Mutational analysis of a minibinder against a Sphingomonas PqqD family protein

The target is a PqqD family protein from an unclassified Sphingomonas, possibly a single domain of it. The site combines a set of strands and their loops with an adjoining helical surface.

Target sequence: MTITDDMMISQTGNALSTEIDGEAVLIGLETGRYFGLDSIGTEIWRRIEQPCRLDRLCTDLAEAFEGDPAMITAETRAFLALLVERDLARAA

Starting binder: KMSIKDIIAYIIRKVFSRLYFFLLKSKLGKSDGIGMYEYDLFDDENYEEDLQEVIEELEELIEEEKDEDKKKELKDVLKKLKKLLKNQ

Folding the sequences together gives this model.
Amino acid sequence: MTITDDMMISQTGNALSTEIDGEAVLIGLETGRYFGLDSIGTEIWRRIEQPCRLDRLCTDLAEAFEGDPAMITAETRAFLALLVERDLARAA
Amino acid sequence: KMSIKDIIAYIIRKVFSRLYFFLLKSKLGKSDGIGMYEYDLFDDENYEEDLQEVIEELEELIEEEKDEDKKKELKDVLKKLKKLLKNQ
Repeated sequence: MTITDDMMISQTGNALSTEIDGEAVLIGLETGRYFGLDSIGTEIWRRIEQPCRLDRLCTDLAEAFEGDPAMITAETRAFLALLVERDLARAA
Repeated sequence: KMSIKDIIAYIIRKVFSRLYFFLLKSKLGKSDGIGMYEYDLFDDENYEEDLQEVIEELEELIEEEKDEDKKKELKDVLKKLKKLLKNQ
């Protein structure tokens, strides 16, 4: 699925989650797959607890983290696509 | 008094704690960047026993819970956990 800048990204609610030492752990309730997120992935996960525009999310992350904004945006998009593929997030 | 979020964290940590060593080993060597480590719960040695224990504890919490809204939320979590156990 291709996500676009104007789409709203949010958690699906199809996982139970908690944070261990600041990193999210997710259990997919429908699939029995579970996931550990690194610190940056955890921050993205927190920010999509409520619907958020993709372009705004990428801009905010590029401002919050040091690094090449284009790289941050590209990595964020790839990560969100993976979350959508795994039914952990939705893009609308 | 435990919130719904606290109860969910407990459930995950209880199941996760018995699989902890596998997750620690898989986190070694990651560099900077956005990453997600993915595992299949059904490949883990004792997932059914851990999940059954959590279900029994949740049933007790639901029986003792007086807040009907919280009770409804806990029942929804319980239904999902039972479905996960039954389907695998």

All structures and binding outcomes here are computed, not measured. Each step mutates the best design so far, called the parent. Mutations always refer to the 88-residue binder, which initially rests its first helix on target L16, V25 and I27 and pairs a strand with the target strand around Y34.

Step 1 combines F16R, G33K, Y39W and K80W, which together are predicted to hinder binding. The variant cannot be placed reliably on the target. In the parent, F16 touches target V25, strand residue Y39 pairs with target Y34, and K80 lies against target L29. Added charge or bulk could disturb these contacts, but no single cause is identifiable. The parent is kept.

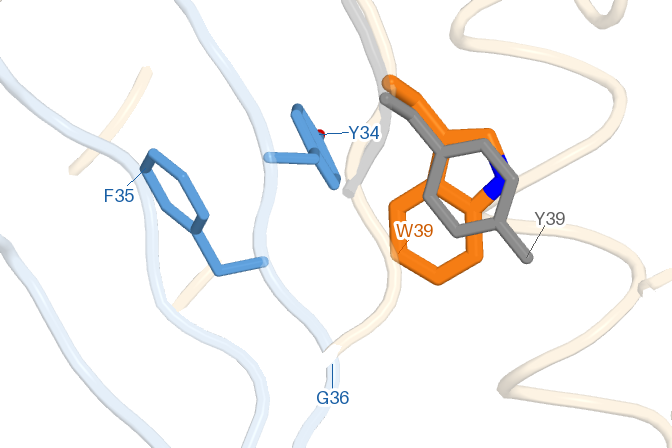
Y39W beside target Y34, F35 and G36, with the old side chain gray, the new one orange and target residues blue. These views use one predicted model apiece and draw its polar contacts as dashes; the text counts only contacts that most of the models share.

Step 2 makes D76Y, and engagement with the target likely remains steady. In the binder's fourth helix, D76 has no persistent target contact, and the tyrosine only grazes target G13. Binder K80 gains a salt bridge to target E30 without evident benefit. The mutation is not retained.

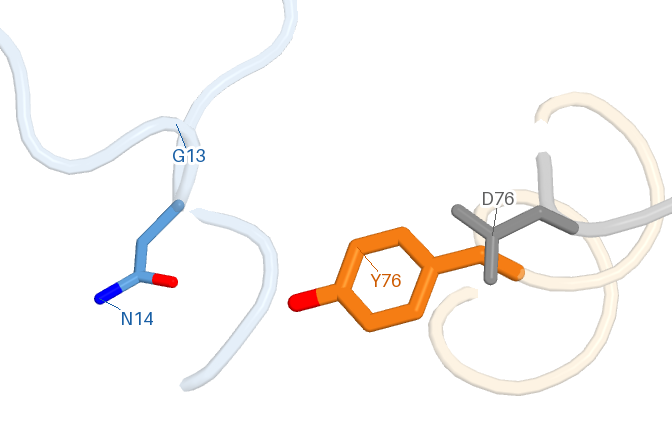
D76Y with target G13 and N14.

Step 3 makes G35M, which is predicted to be affinity-enhancing. The glycine, in the loop before the binder strand, offers only backbone hydrogen bonds to target D38. Methionine keeps the backbone pairing and extends against target D38, I40, G41, I44, E75 and F79. Its flexible, nonpolar side chain plausibly fills unused space on this helical surface. The variant becomes the parent.

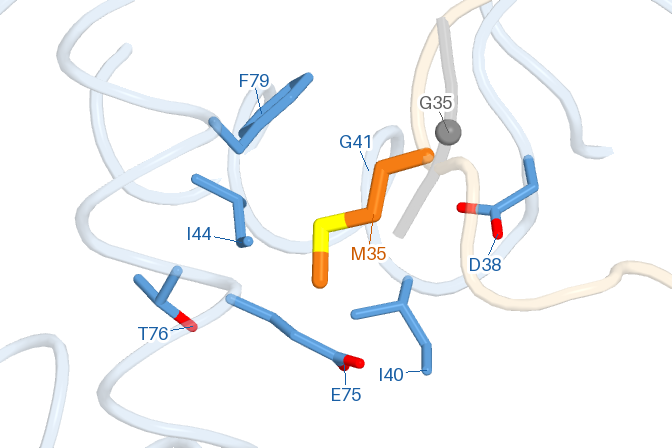
G35M with target D38, I40, G41, I44, E75, T76 and F79.

Step 4 makes F16L, which is expected to hinder binding. Both side chains reach from the loop after the first helix to target I27 and Y34. Elsewhere, binder M35 loses target I40 and I44, so the cost may come from a shifted fit rather than the local contact. The parent stands.

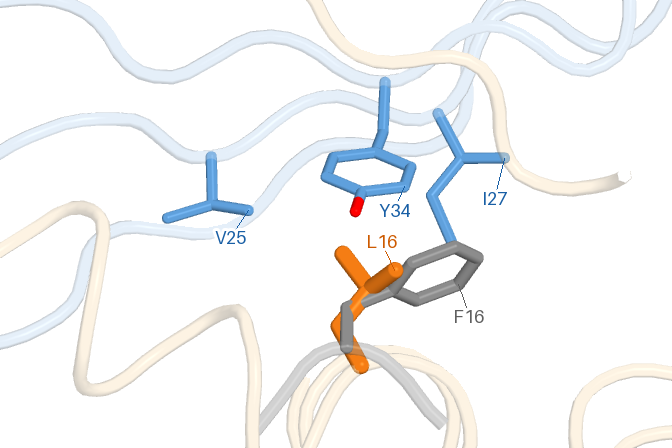
F16L with target V25, I27 and Y34.

Step 5 combines L19K, Y20W, M35Y and E38Y, and engagement likely fades sharply. No dependable complex emerges. The mutations put a charge where L19 meets target V25, Y34 and F35, replace flexible M35 with a rigid ring, and remove the E38 salt bridges to target R33 and R86. Any of these could contribute, and the variant is discarded.

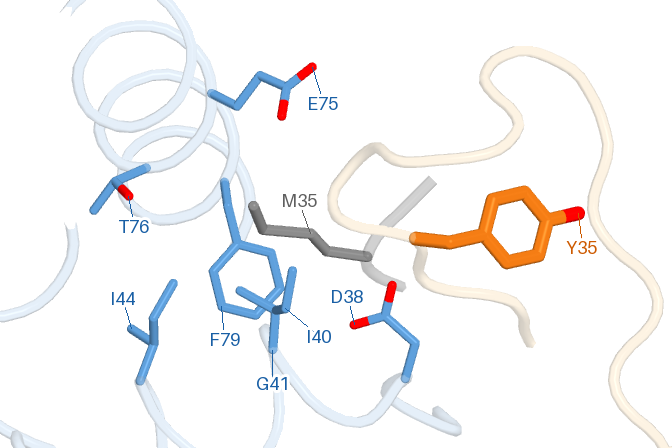
M35Y with target D38, I40, G41, I44, E75, T76 and F79.

Step 6 combines F16L, Y37V, Y39G and D76Y, a set predicted to raise affinity. V37 keeps the backbone bond to target G36 and adds close packing there, consistent with valine's preference for strands. G39 gives up side-chain contact with target Y34 but keeps the backbone bond. L16 still meets target I27 and Y34, while Y76 stays clear of the target. Neither F16L nor D76Y helps alone, which points to the strand mutations or a combined effect. All four are carried forward.

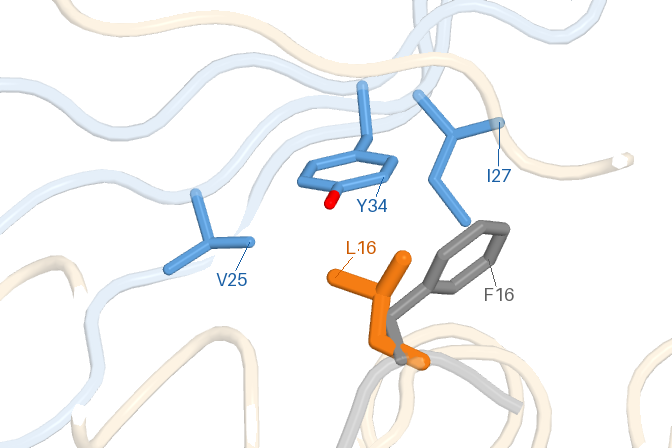
F16L, as part of the combined variant, with target V25, I27 and Y34.

Step 7 makes G39A, which in this binder is predicted to hinder binding. The backbone bond to target Y34 persists, but binder L16 loses target I27. Even a methyl group may alter how the strand settles, although the contacts show no direct obstruction. Glycine stays.

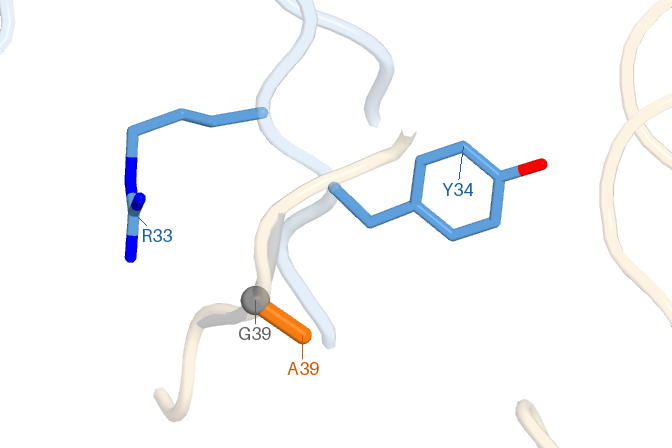
G39A with target R33 and Y34.

Step 8 makes L81A, and engagement likely fades markedly. L81, in the fourth helix, only brushes target L16 and L29, and alanine reaches neither. Binder V77 loses target L16, and K80 loses its salt bridge to target E30. The leucine may help position this helix through packing within the binder, and it is kept.

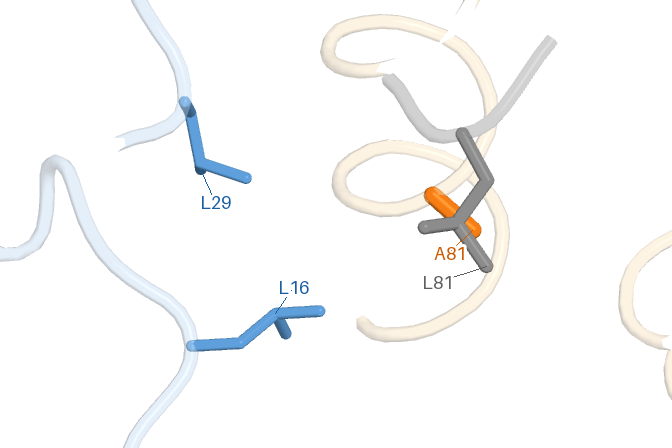
L81A with target L16 and L29.

Step 9 makes L41I, which is modelled as affinity-enhancing. Just past the binder strand, both residues form a backbone bond with target G32 and sit against it. Isoleucine also reaches target Y34, and binder L84 gains contact with G32. The β-branched shape appears to suit this end of the strand pairing. The variant becomes the parent.

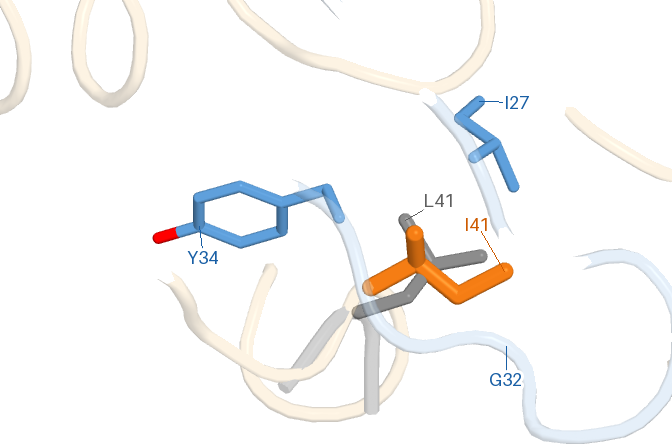
L41I with target I27, G32 and Y34.

Step 10 combines L16V, E38K, I41V and L84I, which are predicted to hinder binding severely. The position of the binder becomes uncertain. E38K puts a positive charge where glutamate pairs with target R33 and R86, making repulsion plausible. However, the other mutations shorten or reshape side chains that meet target I27, L29, G32 and Y34, so the cause is unresolved. None is adopted.

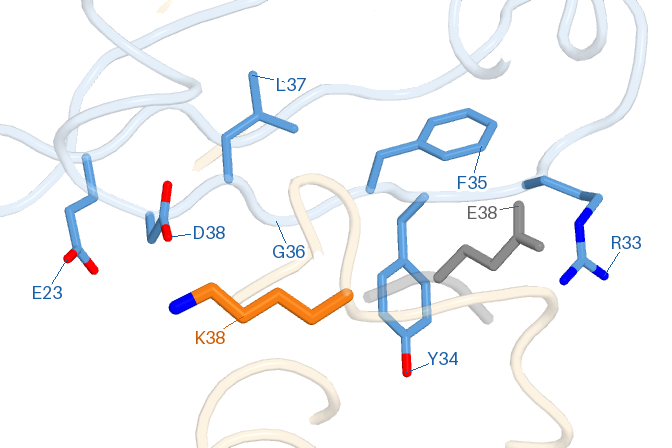
E38K, laid onto the earlier design's pose, with target E23 and R33 through D38.

Step 11 combines I12A, F21K, I34D and F42I, and engagement likely drops steeply. I12 in the first helix spans target L16, S17, T18, V25 and I27, whereas alanine retains only T18. Binder D34 abandons target I40, E75 and F79, I42 loses target G32, and position 21 stays away from the interface. Lost nonpolar packing is a reasonable explanation, though no mutation is isolated. The parent is unchanged.

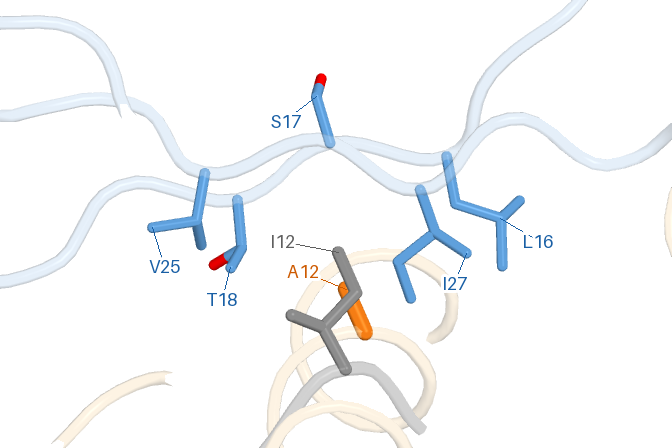
I12A with target L16, S17, T18, V25 and I27.

Step 12 makes D40P, which is predicted to be affinity-lowering. At the end of the binder strand, D40 forms a salt bridge with target R33. Proline makes only glancing contacts, and binder F42 and L84 both lose target G32. The missing charge and the constrained backbone may both matter. Aspartate is retained.

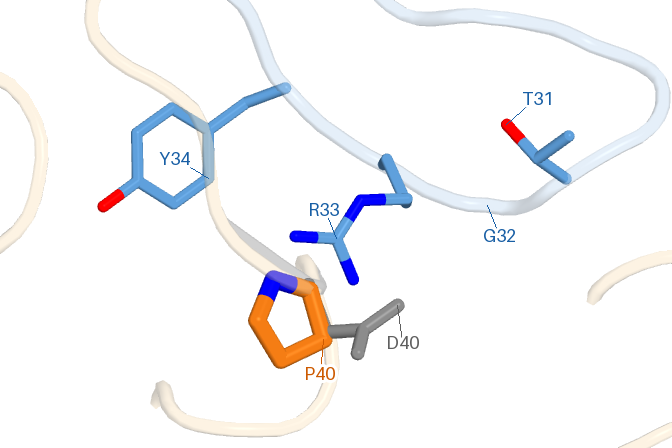
D40P with target T31, G32, R33 and Y34.

Step 13 combines F21Y, L24E, I34L and G39D, which are expected to hinder binding greatly. Positions 21 and 24 in the second helix make no lasting target contact before or after. L34 leaves target I40, E75 and F79, while D39 keeps its backbone bond and presses against target Y34. The cost of alanine at position 39 makes G39D a suspect, but L24E could also unsettle the binder's fold. The variant is set aside.

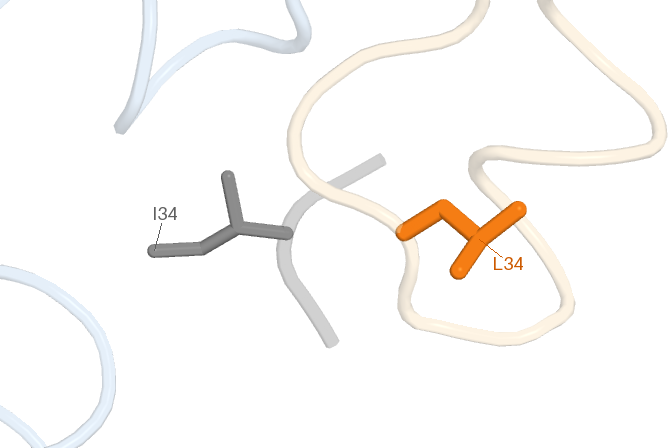
I34L, with the old binder laid onto the new pose and no target residue near enough to draw.

Step 14 combines R13Q, L28K, E38L and D40I, and engagement likely weakens drastically. No binding arrangement can be assigned with confidence. The variant lacks both acidic residues that pair with target R33 and R86, and it replaces R13, which rests on target I20. Lost charge pairing is a plausible but unisolated cause. The parent remains.

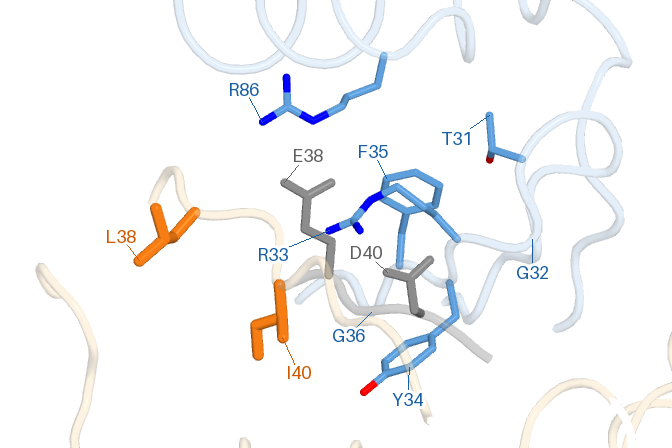
E38L and D40I, laid onto the earlier design's pose, with target T31 through G36 and R86.

Step 15 combines R13L, Y20Q, L28M and I34L, a set predicted to preserve affinity. L13 largely withdraws from target I20, and L34 again leaves target I40, E75 and F79. Meanwhile Q20 gains target Y34, and M28 gains target G36, L37 and D38. These contacts may offset the losses, and the result suggests that I34L alone need not explain step 13. The parent is kept.

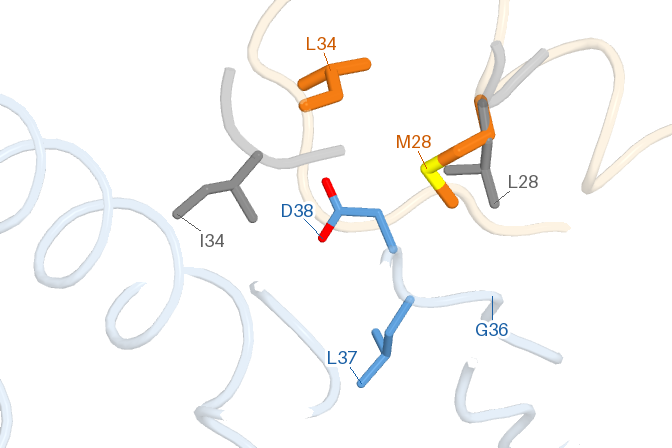
I34L and L28M, with the old binder laid onto the new pose, beside target G36, L37 and D38.

Step 16 makes L81A in the parent that now carries I41, and it is predicted to hinder binding severely. Only a faint contact with target L29 disappears, too little to explain the result. As in step 8, a structural role within the binder is a possible reason. Leucine stays.

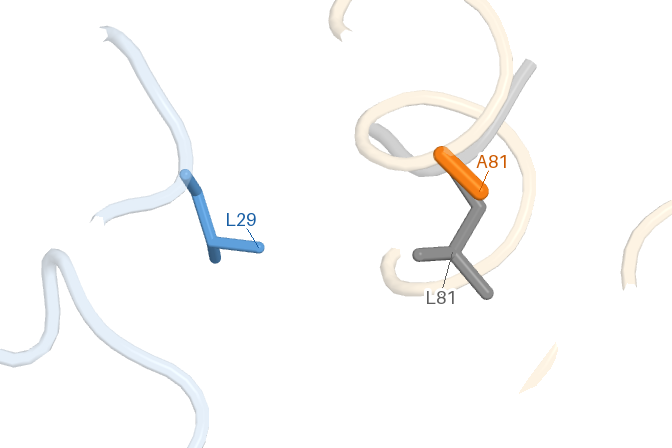
L81A with target L29.

The best design is the step 9 variant, which carries F16L, G35M, Y37V, Y39G, L41I and D76Y. Its modelled interface is confident, and its predicted binding is far better than that of the starting design.

Final binder: KMSIKDIIAYIIRKVLSRLYFFLLKSKLGKSDGIMMVEGDIFDDENYEEDLQEVIEELEELIEEEKDEDKKKELKYVLKKLKKLLKNQ

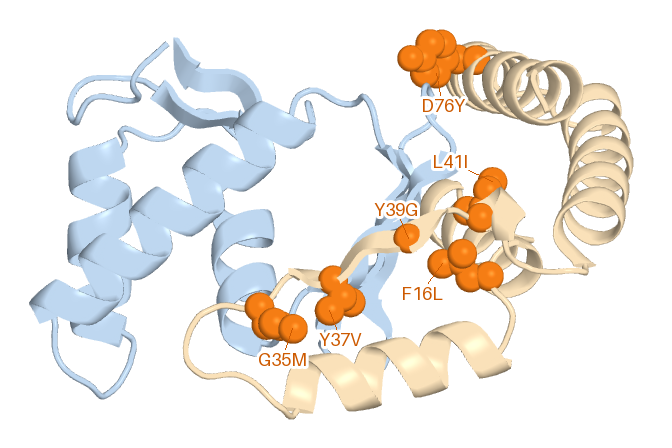
The final complex, with the target pale blue, the binder pale orange and side chains that differ from the start as orange spheres.

The predictions favor a binder strand that pairs its backbone with target G32, Y34, G36 and D38. The best design has valine at binder position 37, and single mutations favor glycine over alanine at 39 and isoleucine over leucine at 41. Acidic side chains at 38 and 40 complement target R33, with E38 also reaching R86. Methionine is favored over glycine at 35, although its contacts with the target helices vary and only D38 remains in the final model.

Nonpolar side chains flank this strand. Binder I34 and M36 cover the surface around target F79, while I12, V15 and L16 cover the patch around target I27. Binder K80 and L84 meet target L29, with K80 also pairing with E30. The predictions argue against shrinking L81, despite its slight contact, and against proline at 40. Less directly, because the evidence comes from combined mutations, they discourage replacing E38, truncating I12, or placing aspartate at 34 or 39.